Mutating a minibinder against an Lcl C-terminal domain-containing protein

The target is a bacterial Lcl C-terminal domain-containing protein.

Target sequence: MADRFELVDKMAVLDRETGLMWQREASAERMPWGDGAACIARLNTSGYAGFSDWRFPTRDELAGLILAEEDRQSGLYIDPLFGTQRNCWTSTQSEHHKACYVDFYYGDVYLIEENYANHFVRAVRTQRAG

Starting binder: MSKIEKLEEIIELLEKYIKEEEVTEEEVDEVLEKASNVGLQKDDAALFHDIMTGEGVSGLEKAKYALVLISNIYKKELR

Predicted complex (target, then binder):
């Protein structure tokens, strides 16, 4: 049986279960939610991992990376092929200027004011069939 | 006080303030000081600080966000 996650160019991770490809490391810095779009745009301009169709993941997409059990070495609910950035924003908003983020240390989705916290951004793209 | 007892104290304090539906700056400062003595993991401490010092958000909302975070920390300590 093939492994769920495949490392691509040491810079990205393919999730074979969903057909989504992820930034291996998240952003270098945490940022307010409102800066996420510009962060993604910079990845596309630079051609990160050879691609220019990176986007901000939805809540459901990013939550799909949450493991049922934490990895024993990292203590995180994400596959060890990924970087260890713990808190990552999603594009999913809620009322009153709140946005969803995933905390891989606790393995769950949370909601907070968009300008109230600084989290990482881990970009996603849909891999196209050949 | 043990780490667990410190977390329980902060949880009780936050629950009290939320129940009163009005949270003063003095109450926010009290929670910040108590949390500084817990020995929070680096990322938890940073998020907690950002929550409690954030601008444009009421003390009540700060307390609600803080309660979620401290409760997660507490649950993990009990494991």
């Amino acid at each position: 049986m093939a492994d769920r996650f495949e490392l691509v160019d040491k810079m990205a991770v393919l999730d074979r279960e969903t057909g989504l490809m992820w930034q291996r490391e998240a952003s270098a810095e945490r940022m307010p939610w409102g800066d996420g779009a510009a962060c993604i745009a910079r990845l596309n301009t630079s051609g990160y991992a050879g691609f220019s169709d990176w986007r901000f993941p939805t809540r459901d997409e990013l939550a799909g990376l949450i493991l049922a059990e934490e990895d024993r070495q990292s203590g995180l609910y994400i596959d060890p092929l990924f970087g260890t950035q713990r808190n990552c924003w999603t594009s999913t908003q809620s009322e009153h200027h709140k946005a969803c983020y995933v905390d891989f240390y606790y393995g769950d989705v949370y909601l907070i004011e968009e300008n109230y916290a600084n989290h990482f951004v881990r970009a996603v793209r849909t891999q196209r069939a050949g | 006080m043990s780490k667990i007892e410190k977390l329980e104290e902060i949880i009780e304090l936050l629950e009290k303030y939320i129940k009163e539906e009005e949270v003063t700056e003095e109450e926010v400062d009290e929670v910040l000081e108590k949390a500084s003595n817990v020995g929070l993991q680096k990322d938890d401490a940073a998020l907690f600080h950002d929550i409690m010092t954030g601008e444009g958000v009421s003390g009540l909302e700060k307390a609600k966000y803080a309660l979620v975070l401290i409760s997660n920390i507490y649950k993990k300590e009990l494991r």

All structures and binding effects here are predictions from computer-built interfaces, not measurements.

1. Q: The binder's Gln41 sits in a loop and hydrogen-bonds to the target's Arg86. In the model, does Gln41 to Ile tighten or loosen the complex? A: It loosens it relative to the starting design, which remains the template, our best design so far. The variant has no reliable pose. Ile cannot make the hydrogen bond, which may contribute.

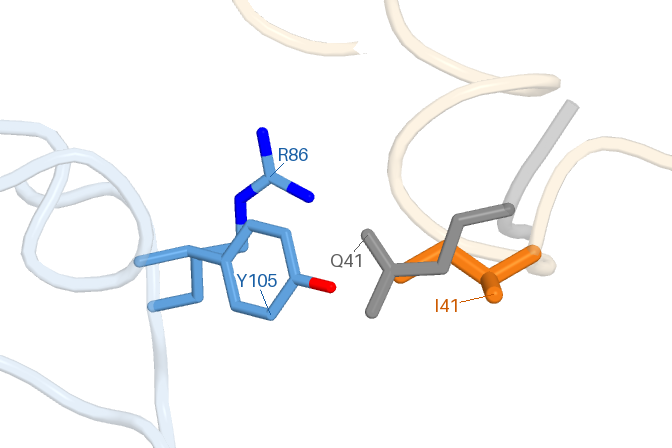
Gln41 to Ile near the target's Arg86 and Tyr105, with the old side chain gray, the new one orange and target residues blue. These views use one predicted model apiece and draw its polar contacts as dashes; some don't hold up in repeat predictions, and the text doesn't count them.

2. Q: Leu47, in the binder's third helix, rests against the target's His119. Does Leu47 to Val reduce predicted affinity? A: Yes, it seems to fall sharply, and the model cannot place the binder with confidence. Val is shorter and less comfortable in a helix, so it may fail to reach His119.

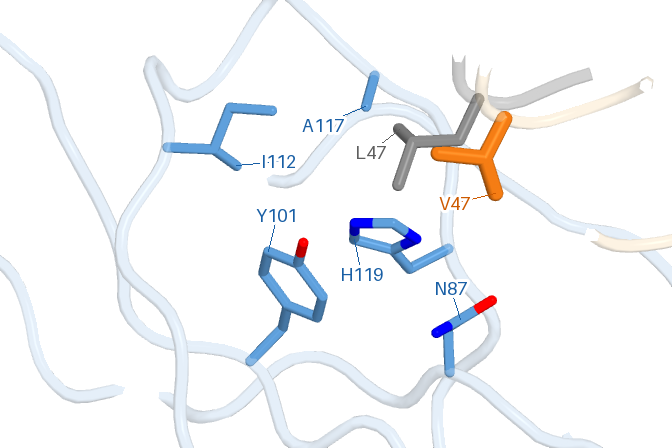
Leu47 to Val, with the target's Tyr101, Ile112 and His119.

3. Q: The binder's Asp44, also in helix 3, forms a salt bridge with the target's Arg86 and a hydrogen bond with Tyr106, close to the like-charged Asp103. Would Asp44 to Asn likely compromise the binder's hold? A: Yes, the prediction is much worse, with no dependable pose. Asn keeps the shape but drops the charge, suggesting that attraction to Arg86 outweighs any repulsion from Asp103.

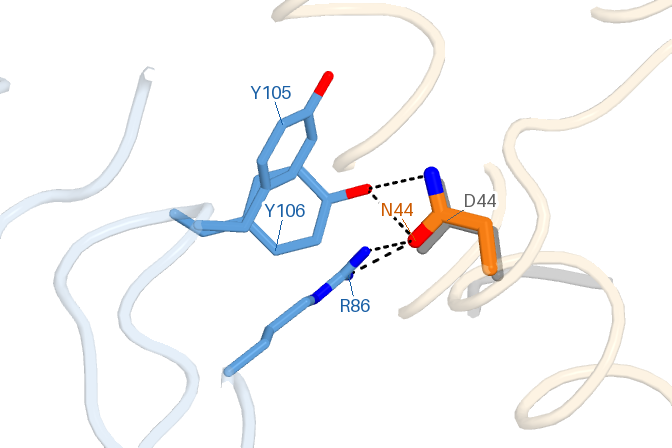
Asp44 to Asn, with the target's Arg86, Tyr105 and Tyr106.

4. Q: The binder's Met52 (helix 3) makes no steady contact. In helix 4, Lys62 grazes the target's Tyr116, and Tyr65 lies against Ile112, Glu113 and Tyr116. Do Met52 to Phe, Lys62 to Glu and Tyr65 to Trp tighten or loosen the modelled complex? A: They loosen it greatly, leaving the pose uncertain. Trp may be too bulky here, but the three effects cannot be separated.

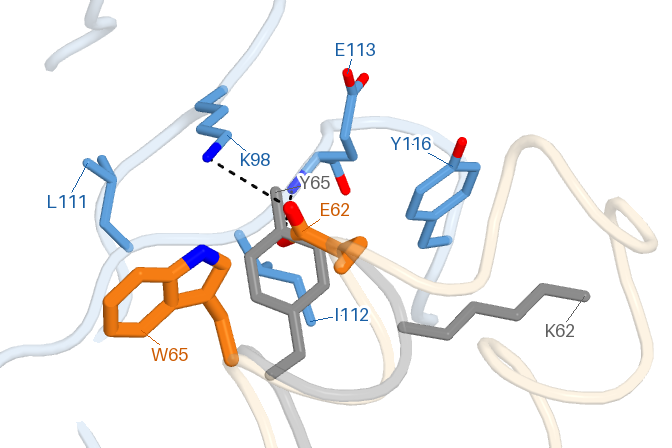
Lys62 to Glu and Tyr65 to Trp, with the target's Lys98, Ile112, Glu113 and Tyr116.

5. Q: Does Tyr65 to Asp, which removes the binder's ring from the target's Ile112, Glu113 and Tyr116, reduce predicted affinity? A: No, affinity seems to increase, and this becomes the template. Asp65 still touches Ile112, forms a salt bridge with the target's Lys98, and hydrogen-bonds to Tyr116 and the backbone of Glu113. Elsewhere, the binder's Leu47 gains contact with Ile112, while its Lys76 loses a hydrogen bond to the target's Tyr105 backbone. A small carboxylate probably satisfies polar groups that the ring only covered.

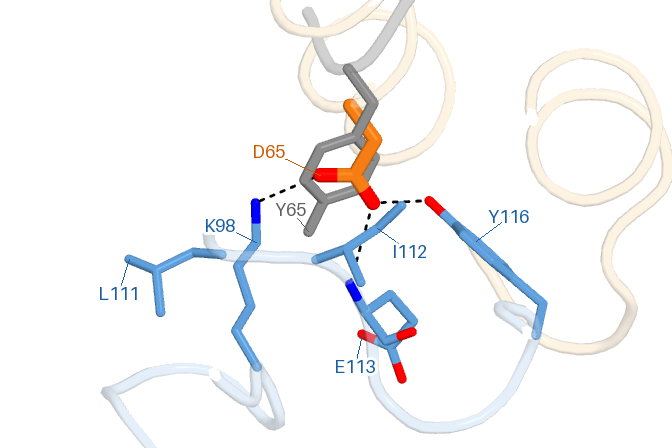
Tyr65 to Asp, with the target's Lys98, Ile112, Glu113 and Tyr116.

6. Q: The binder's Gln41 now touches the target's Tyr105 as well as bonding to Arg86. In helix 4, Glu61 brushes the target's Lys98 and Tyr116, and Ile73 brushes Tyr106. Would Gln41 to Asp, Glu61 to Trp and Ile73 to Lys likely compromise the hold? A: Yes, severely in the model, which finds no convincing pose. Removing an acid near Lys98 could hurt, though any of the three may be responsible.

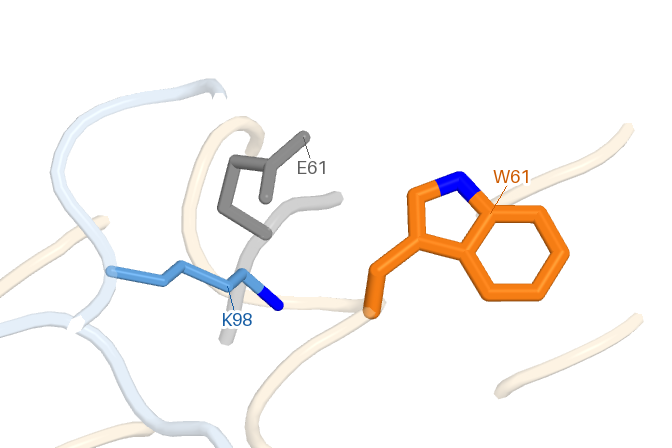
Glu61 to Trp near the target's Lys98, with the variant laid onto the earlier design's pose.

7. Q: The binder's Ile73 makes only glancing contact with the target's Tyr106. Does Ile73 to Val alone tighten or loosen the computed complex? A: It loosens it greatly, and no trustworthy pose emerges. The contacts do not explain so large a response to one lost methyl group.

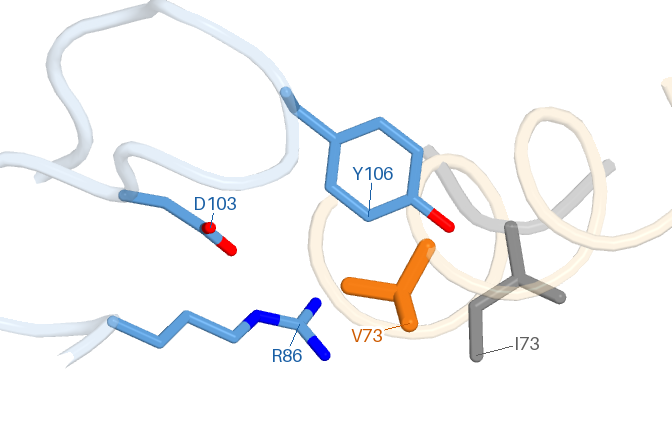
Ile73 to Val, with the target's Arg86, Asp103 and Tyr106.

8. Q: The binder's Gln41 contacts the target's Arg86 and Tyr105, its His49 (helix 3) has no steady partner, and its Asp65 engages Lys98, Ile112, Glu113 and Tyr116. Do Gln41 to Pro, His49 to Asn and Asp65 to Phe reduce predicted affinity? A: Yes, it seems to drop steeply, and the pose becomes unreliable. Phe cannot make the polar bonds of Asp65, a plausible cause that this combination does not isolate.

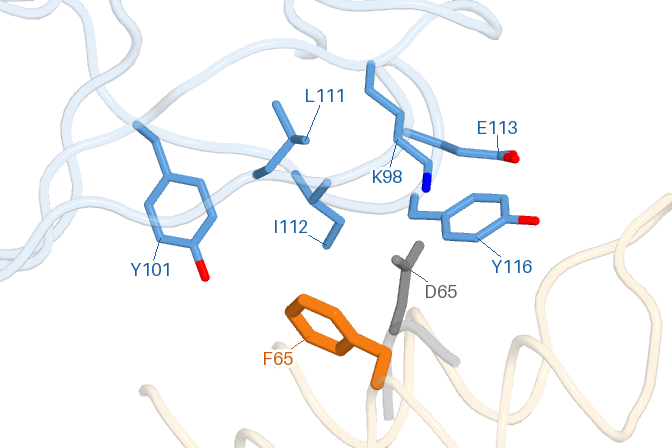
Asp65 to Phe, with the target's Lys98, Ile112, Glu113 and Tyr116.

9. Q: On the Asp65 template, would Gln41 to Ile, replacing the binder's contact with the target's Arg86 and Tyr105, likely compromise the hold? A: Yes, the predicted hold weakens, so Gln41 stays. The binder adopts a different pose, in which Ile41 has no steady target contact. The hydrogen bond may help position this template.

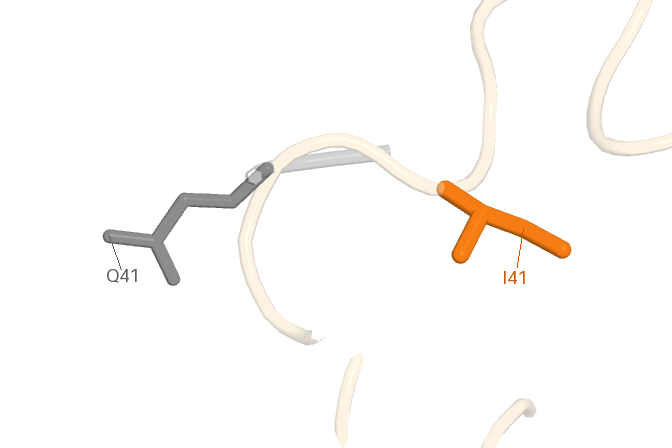
Gln41 to Ile, with the old binder laid onto the new pose and no target residue close enough to draw.

10. Q: The binder's Asp65 bonds to the target's Lys98, Glu113 and Tyr116 and touches Ile112. In the model, does Asp65 to Pro tighten or loosen the complex? A: It loosens it drastically, with no settled pose. Pro removes the carboxylate and probably distorts helix 4 too.

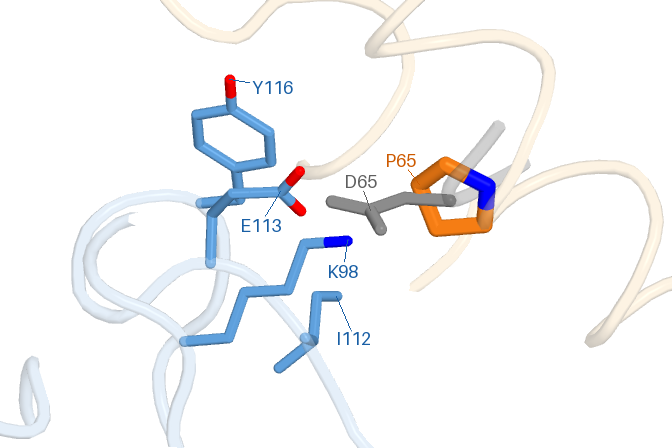
Asp65 to Pro, with the target's Lys98, Ile112, Glu113 and Tyr116.

11. Q: The binder's Glu21 (loop) and Ala46 (helix 3) have no steady target contacts, while Gln41 meets the target's Arg86 and Tyr105. Do Glu21 to Pro, Gln41 to Ile and Ala46 to Glu reduce predicted affinity? A: No, it seems to rise substantially, and all three enter the template. Glu46 forms a salt bridge with the target's Arg30, Ile41 lies against Tyr105, and Pro21 stays off the interface. Since Ile41 alone fared worse, the gain appears to need at least one of its companions. The new salt bridge is an appealing explanation, but Pro21 might also help by stiffening its loop.

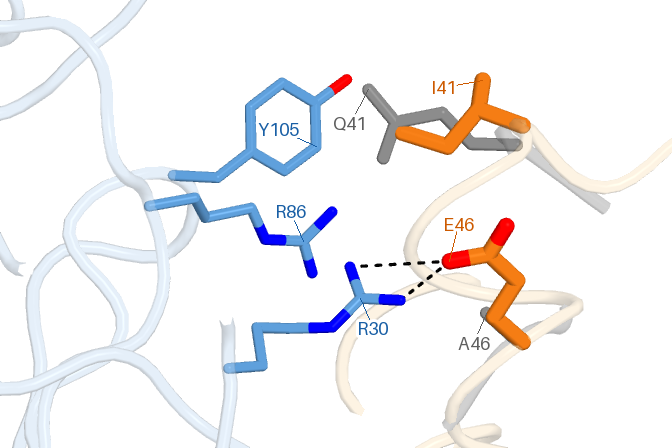
Gln41 to Ile and Ala46 to Glu, with the target's Arg30, Arg86 and Tyr105.

12. Q: Lys76, in the binder's helix 4, forms a salt bridge with the target's Glu70 and lies against Tyr105 and Tyr106. Would Lys76 to Ile likely compromise the hold? A: Yes, the modelled hold is far weaker and the pose doubtful. Lys offers a long hydrocarbon stem for the rings and a charged tip for Glu70, and Ile probably cannot do both jobs.

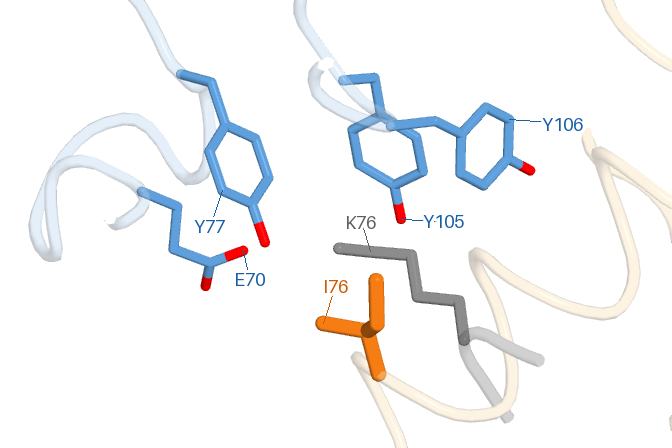
Lys76 to Ile near the target's Glu70, Tyr105 and Tyr106, with the variant laid onto the earlier design's pose.

13. Q: The binder's Asp65 still engages the target's Lys98, Ile112, Glu113 and Tyr116. Does Asp65 to Tyr, restoring the original residue, tighten or loosen the predicted complex? A: It loosens it considerably, and the binder can no longer be placed reliably. Asp has now beaten Tyr in two backgrounds, which supports the idea that this site prefers a compact acid.

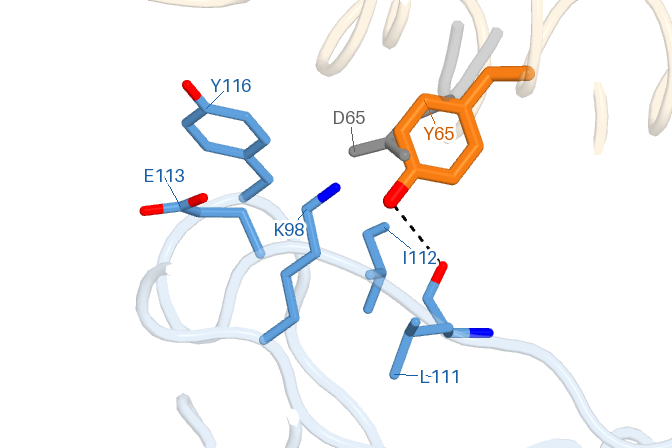
Asp65 to Tyr, with the target's Lys98, Ile112, Glu113 and Tyr116.

14. Q: Asp50, in the binder's helix 3, hydrogen-bonds to the target's Asn118. Does Asp50 to Val reduce predicted affinity? A: Yes, it seems much lower. Val50 nestles against the target's Ile112, Tyr116 and Ala117, and the binder's Asp44 and Ile73 gain packing with Tyr106. However, the binder's Asp43, Leu47 and Ile51 lose their packing with the target's Arg86, His119 and Tyr116, respectively. The new hydrophobic contact may come at the price of unseating helix 3.

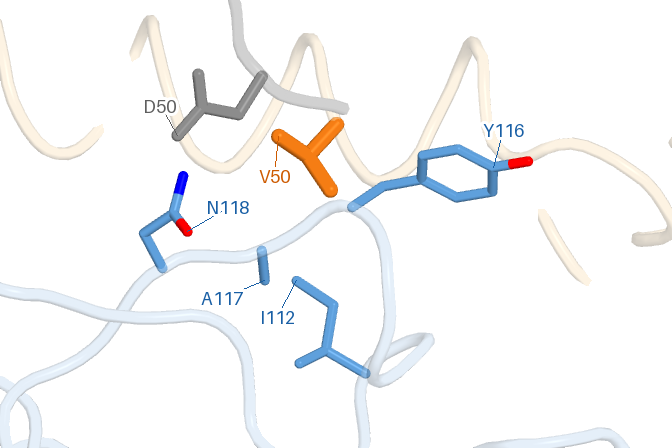
Asp50 to Val, with the target's Ile112, Tyr116, Ala117 and Asn118.

15. Q: The binder's Asp44, Glu46 and Glu61 form salt bridges with the target's Arg86, Arg30 and Lys98, respectively, and Asp44 also bonds to Tyr106. Would Asp44 to Asn, Glu46 to Gln and Glu61 to Ile likely compromise the hold? A: Yes, the prediction is far poorer, without a credible pose. All three lose their charge. Asn44 was very damaging alone in the starting design, so we learn little about the other two.

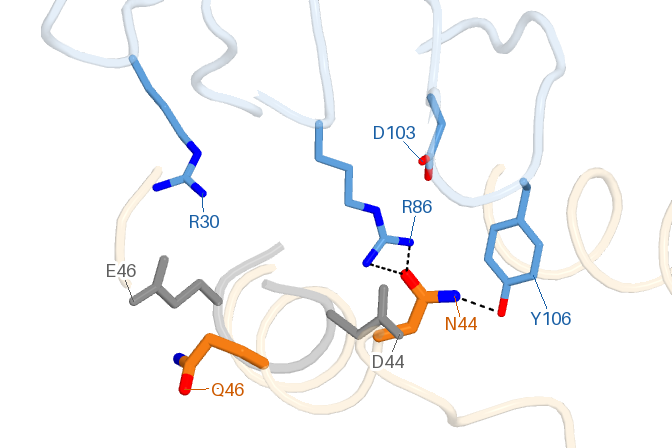
Asp44 to Asn and Glu46 to Gln, with the target's Arg30, Arg86, Asp103 and Tyr106.

16. Q: The binder's Lys76 spans the target's Glu70, Tyr105 and Tyr106. In the model, does Lys76 to Tyr tighten or loosen the complex? A: It loosens it markedly, and the pose is unresolved. A ring could in principle stack with the tyrosines, but like Ile it offers Glu70 no positive charge, which is probably the shared problem.

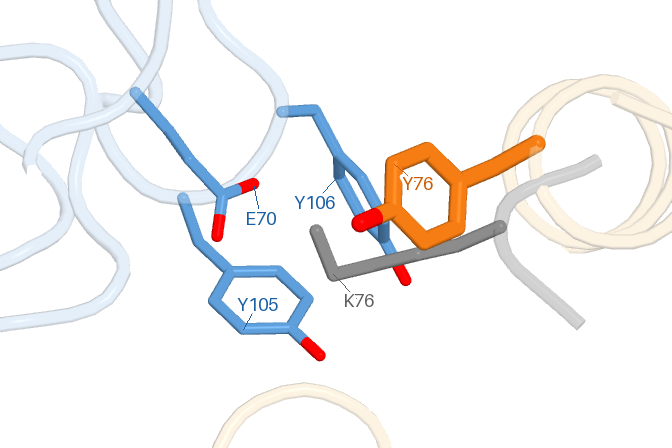
Lys76 to Tyr, with the target's Glu70, Tyr105 and Tyr106.

17. Q: Does Asp50 to Leu, giving up the binder's hydrogen bond to the target's Asn118, reduce predicted affinity? A: Yes, it seems to fall a long way. Leu50 only skims the target's Tyr116 and Asn118. The binder's Leu47 and Glu61 gain contact with the target's Ala117 and His96, and its Lys75 pairs with the target's Asp108. As with Val50, though, Asp43 loses its packing with Arg86 and Leu47 with His119. Leu suits helices well, so a shifted interface is a likelier common cause than a weakened helix.

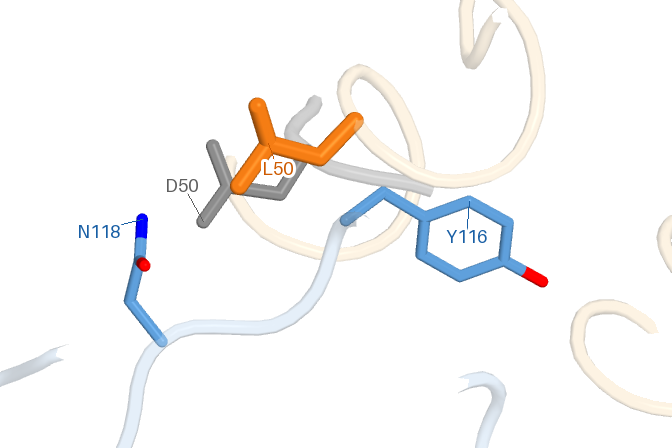
Asp50 to Leu, with the target's Tyr116 and Asn118.

18. Q: Gly54, in a binder loop, just reaches the target's Tyr116. Would Gly54 to Trp likely compromise the hold? A: Yes, the computed hold is much weaker. Trp54 lies against the target's Asn115 and Tyr116, and the binder's Asp44 and Ile73 gain packing with Tyr106. But the binder loses Asp50's hydrogen bond to Asn118, Val57's contact with Glu113 and Glu61's salt bridge with Lys98. The large ring may push its neighbors off the target.

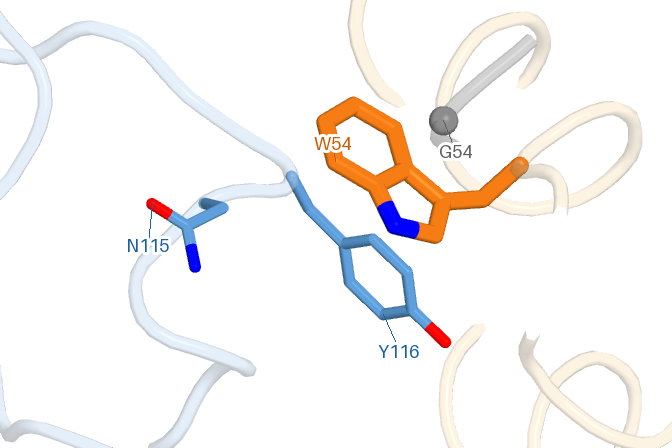
Gly54 to Trp, with the target's Asn115 and Tyr116.

19. Q: The binder's Ile73 still only grazes the target's Tyr106. On the template carrying Pro21, Ile41 and Glu46, does Ile73 to Val tighten or loosen the modelled complex? A: It tightens it, and Val73 is kept. Val also just brushes Tyr106, and the binder's Asp50 loses its hydrogen bond to the target's Asn118, so that bond appears dispensable. The contacts explain neither the gain nor why this mutation fared so badly in variant 7.

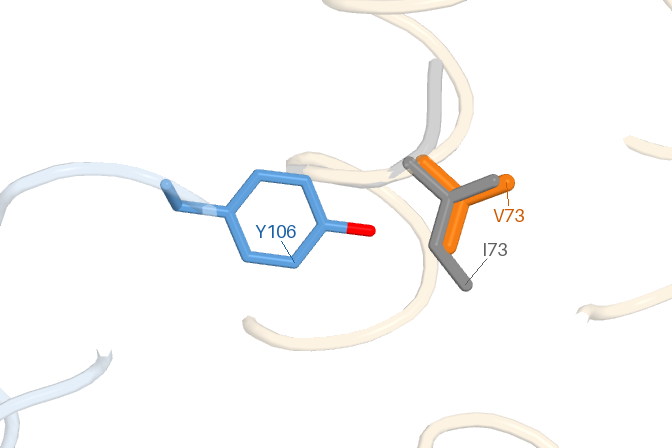
Ile73 to Val, with the target's Tyr106.

Variant 19 is the best design overall, with a confidently modelled interface and a far better prediction than the start. It carries Glu21 to Pro, Gln41 to Ile, Ala46 to Glu, Tyr65 to Asp and Ile73 to Val.

Final binder: MSKIEKLEEIIELLEKYIKEPEVTEEEVDEVLEKASNVGLIKDDAELFHDIMTGEGVSGLEKAKDALVLISNVYKKELR

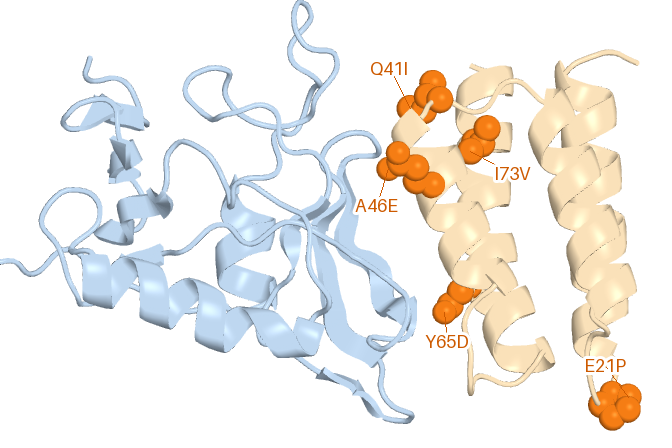
The final complex, with the target pale blue, the binder pale orange and side chains that differ from the start as orange spheres.

So what does this target want? The predictions favor charge partners around a patch of hydrophobic packing. The best-supported are the binder's Asp44 for the target's Arg86, Asp65 for Lys98 and the nearby hydrogen-bond donors, and Lys76 for Glu70. The binder's Asp43 and Glu61 add salt bridges to Arg30 and Lys98. Glu46 also reaches Arg30 when introduced, though that bridge is not among the final model's main contacts.

For packing, the models favor keeping Leu47 against the target's Ile112 and His119. The binder's Ile51 and Val57 cover Ile112, Glu113 and Tyr116 between them, while Val68 and Asn72 meet the target's Tyr110, although none of these four is tested by mutation.

The predictions argue against neutralizing binder positions 44 or 76, shortening Leu47, or putting an aromatic ring or Pro at 65. They also disfavor Val or Leu at 50 and Trp at 54, where new contacts come with the loss of existing ones. Ile41 and Val73 are favored only in the right company, so each needs checking in any new background.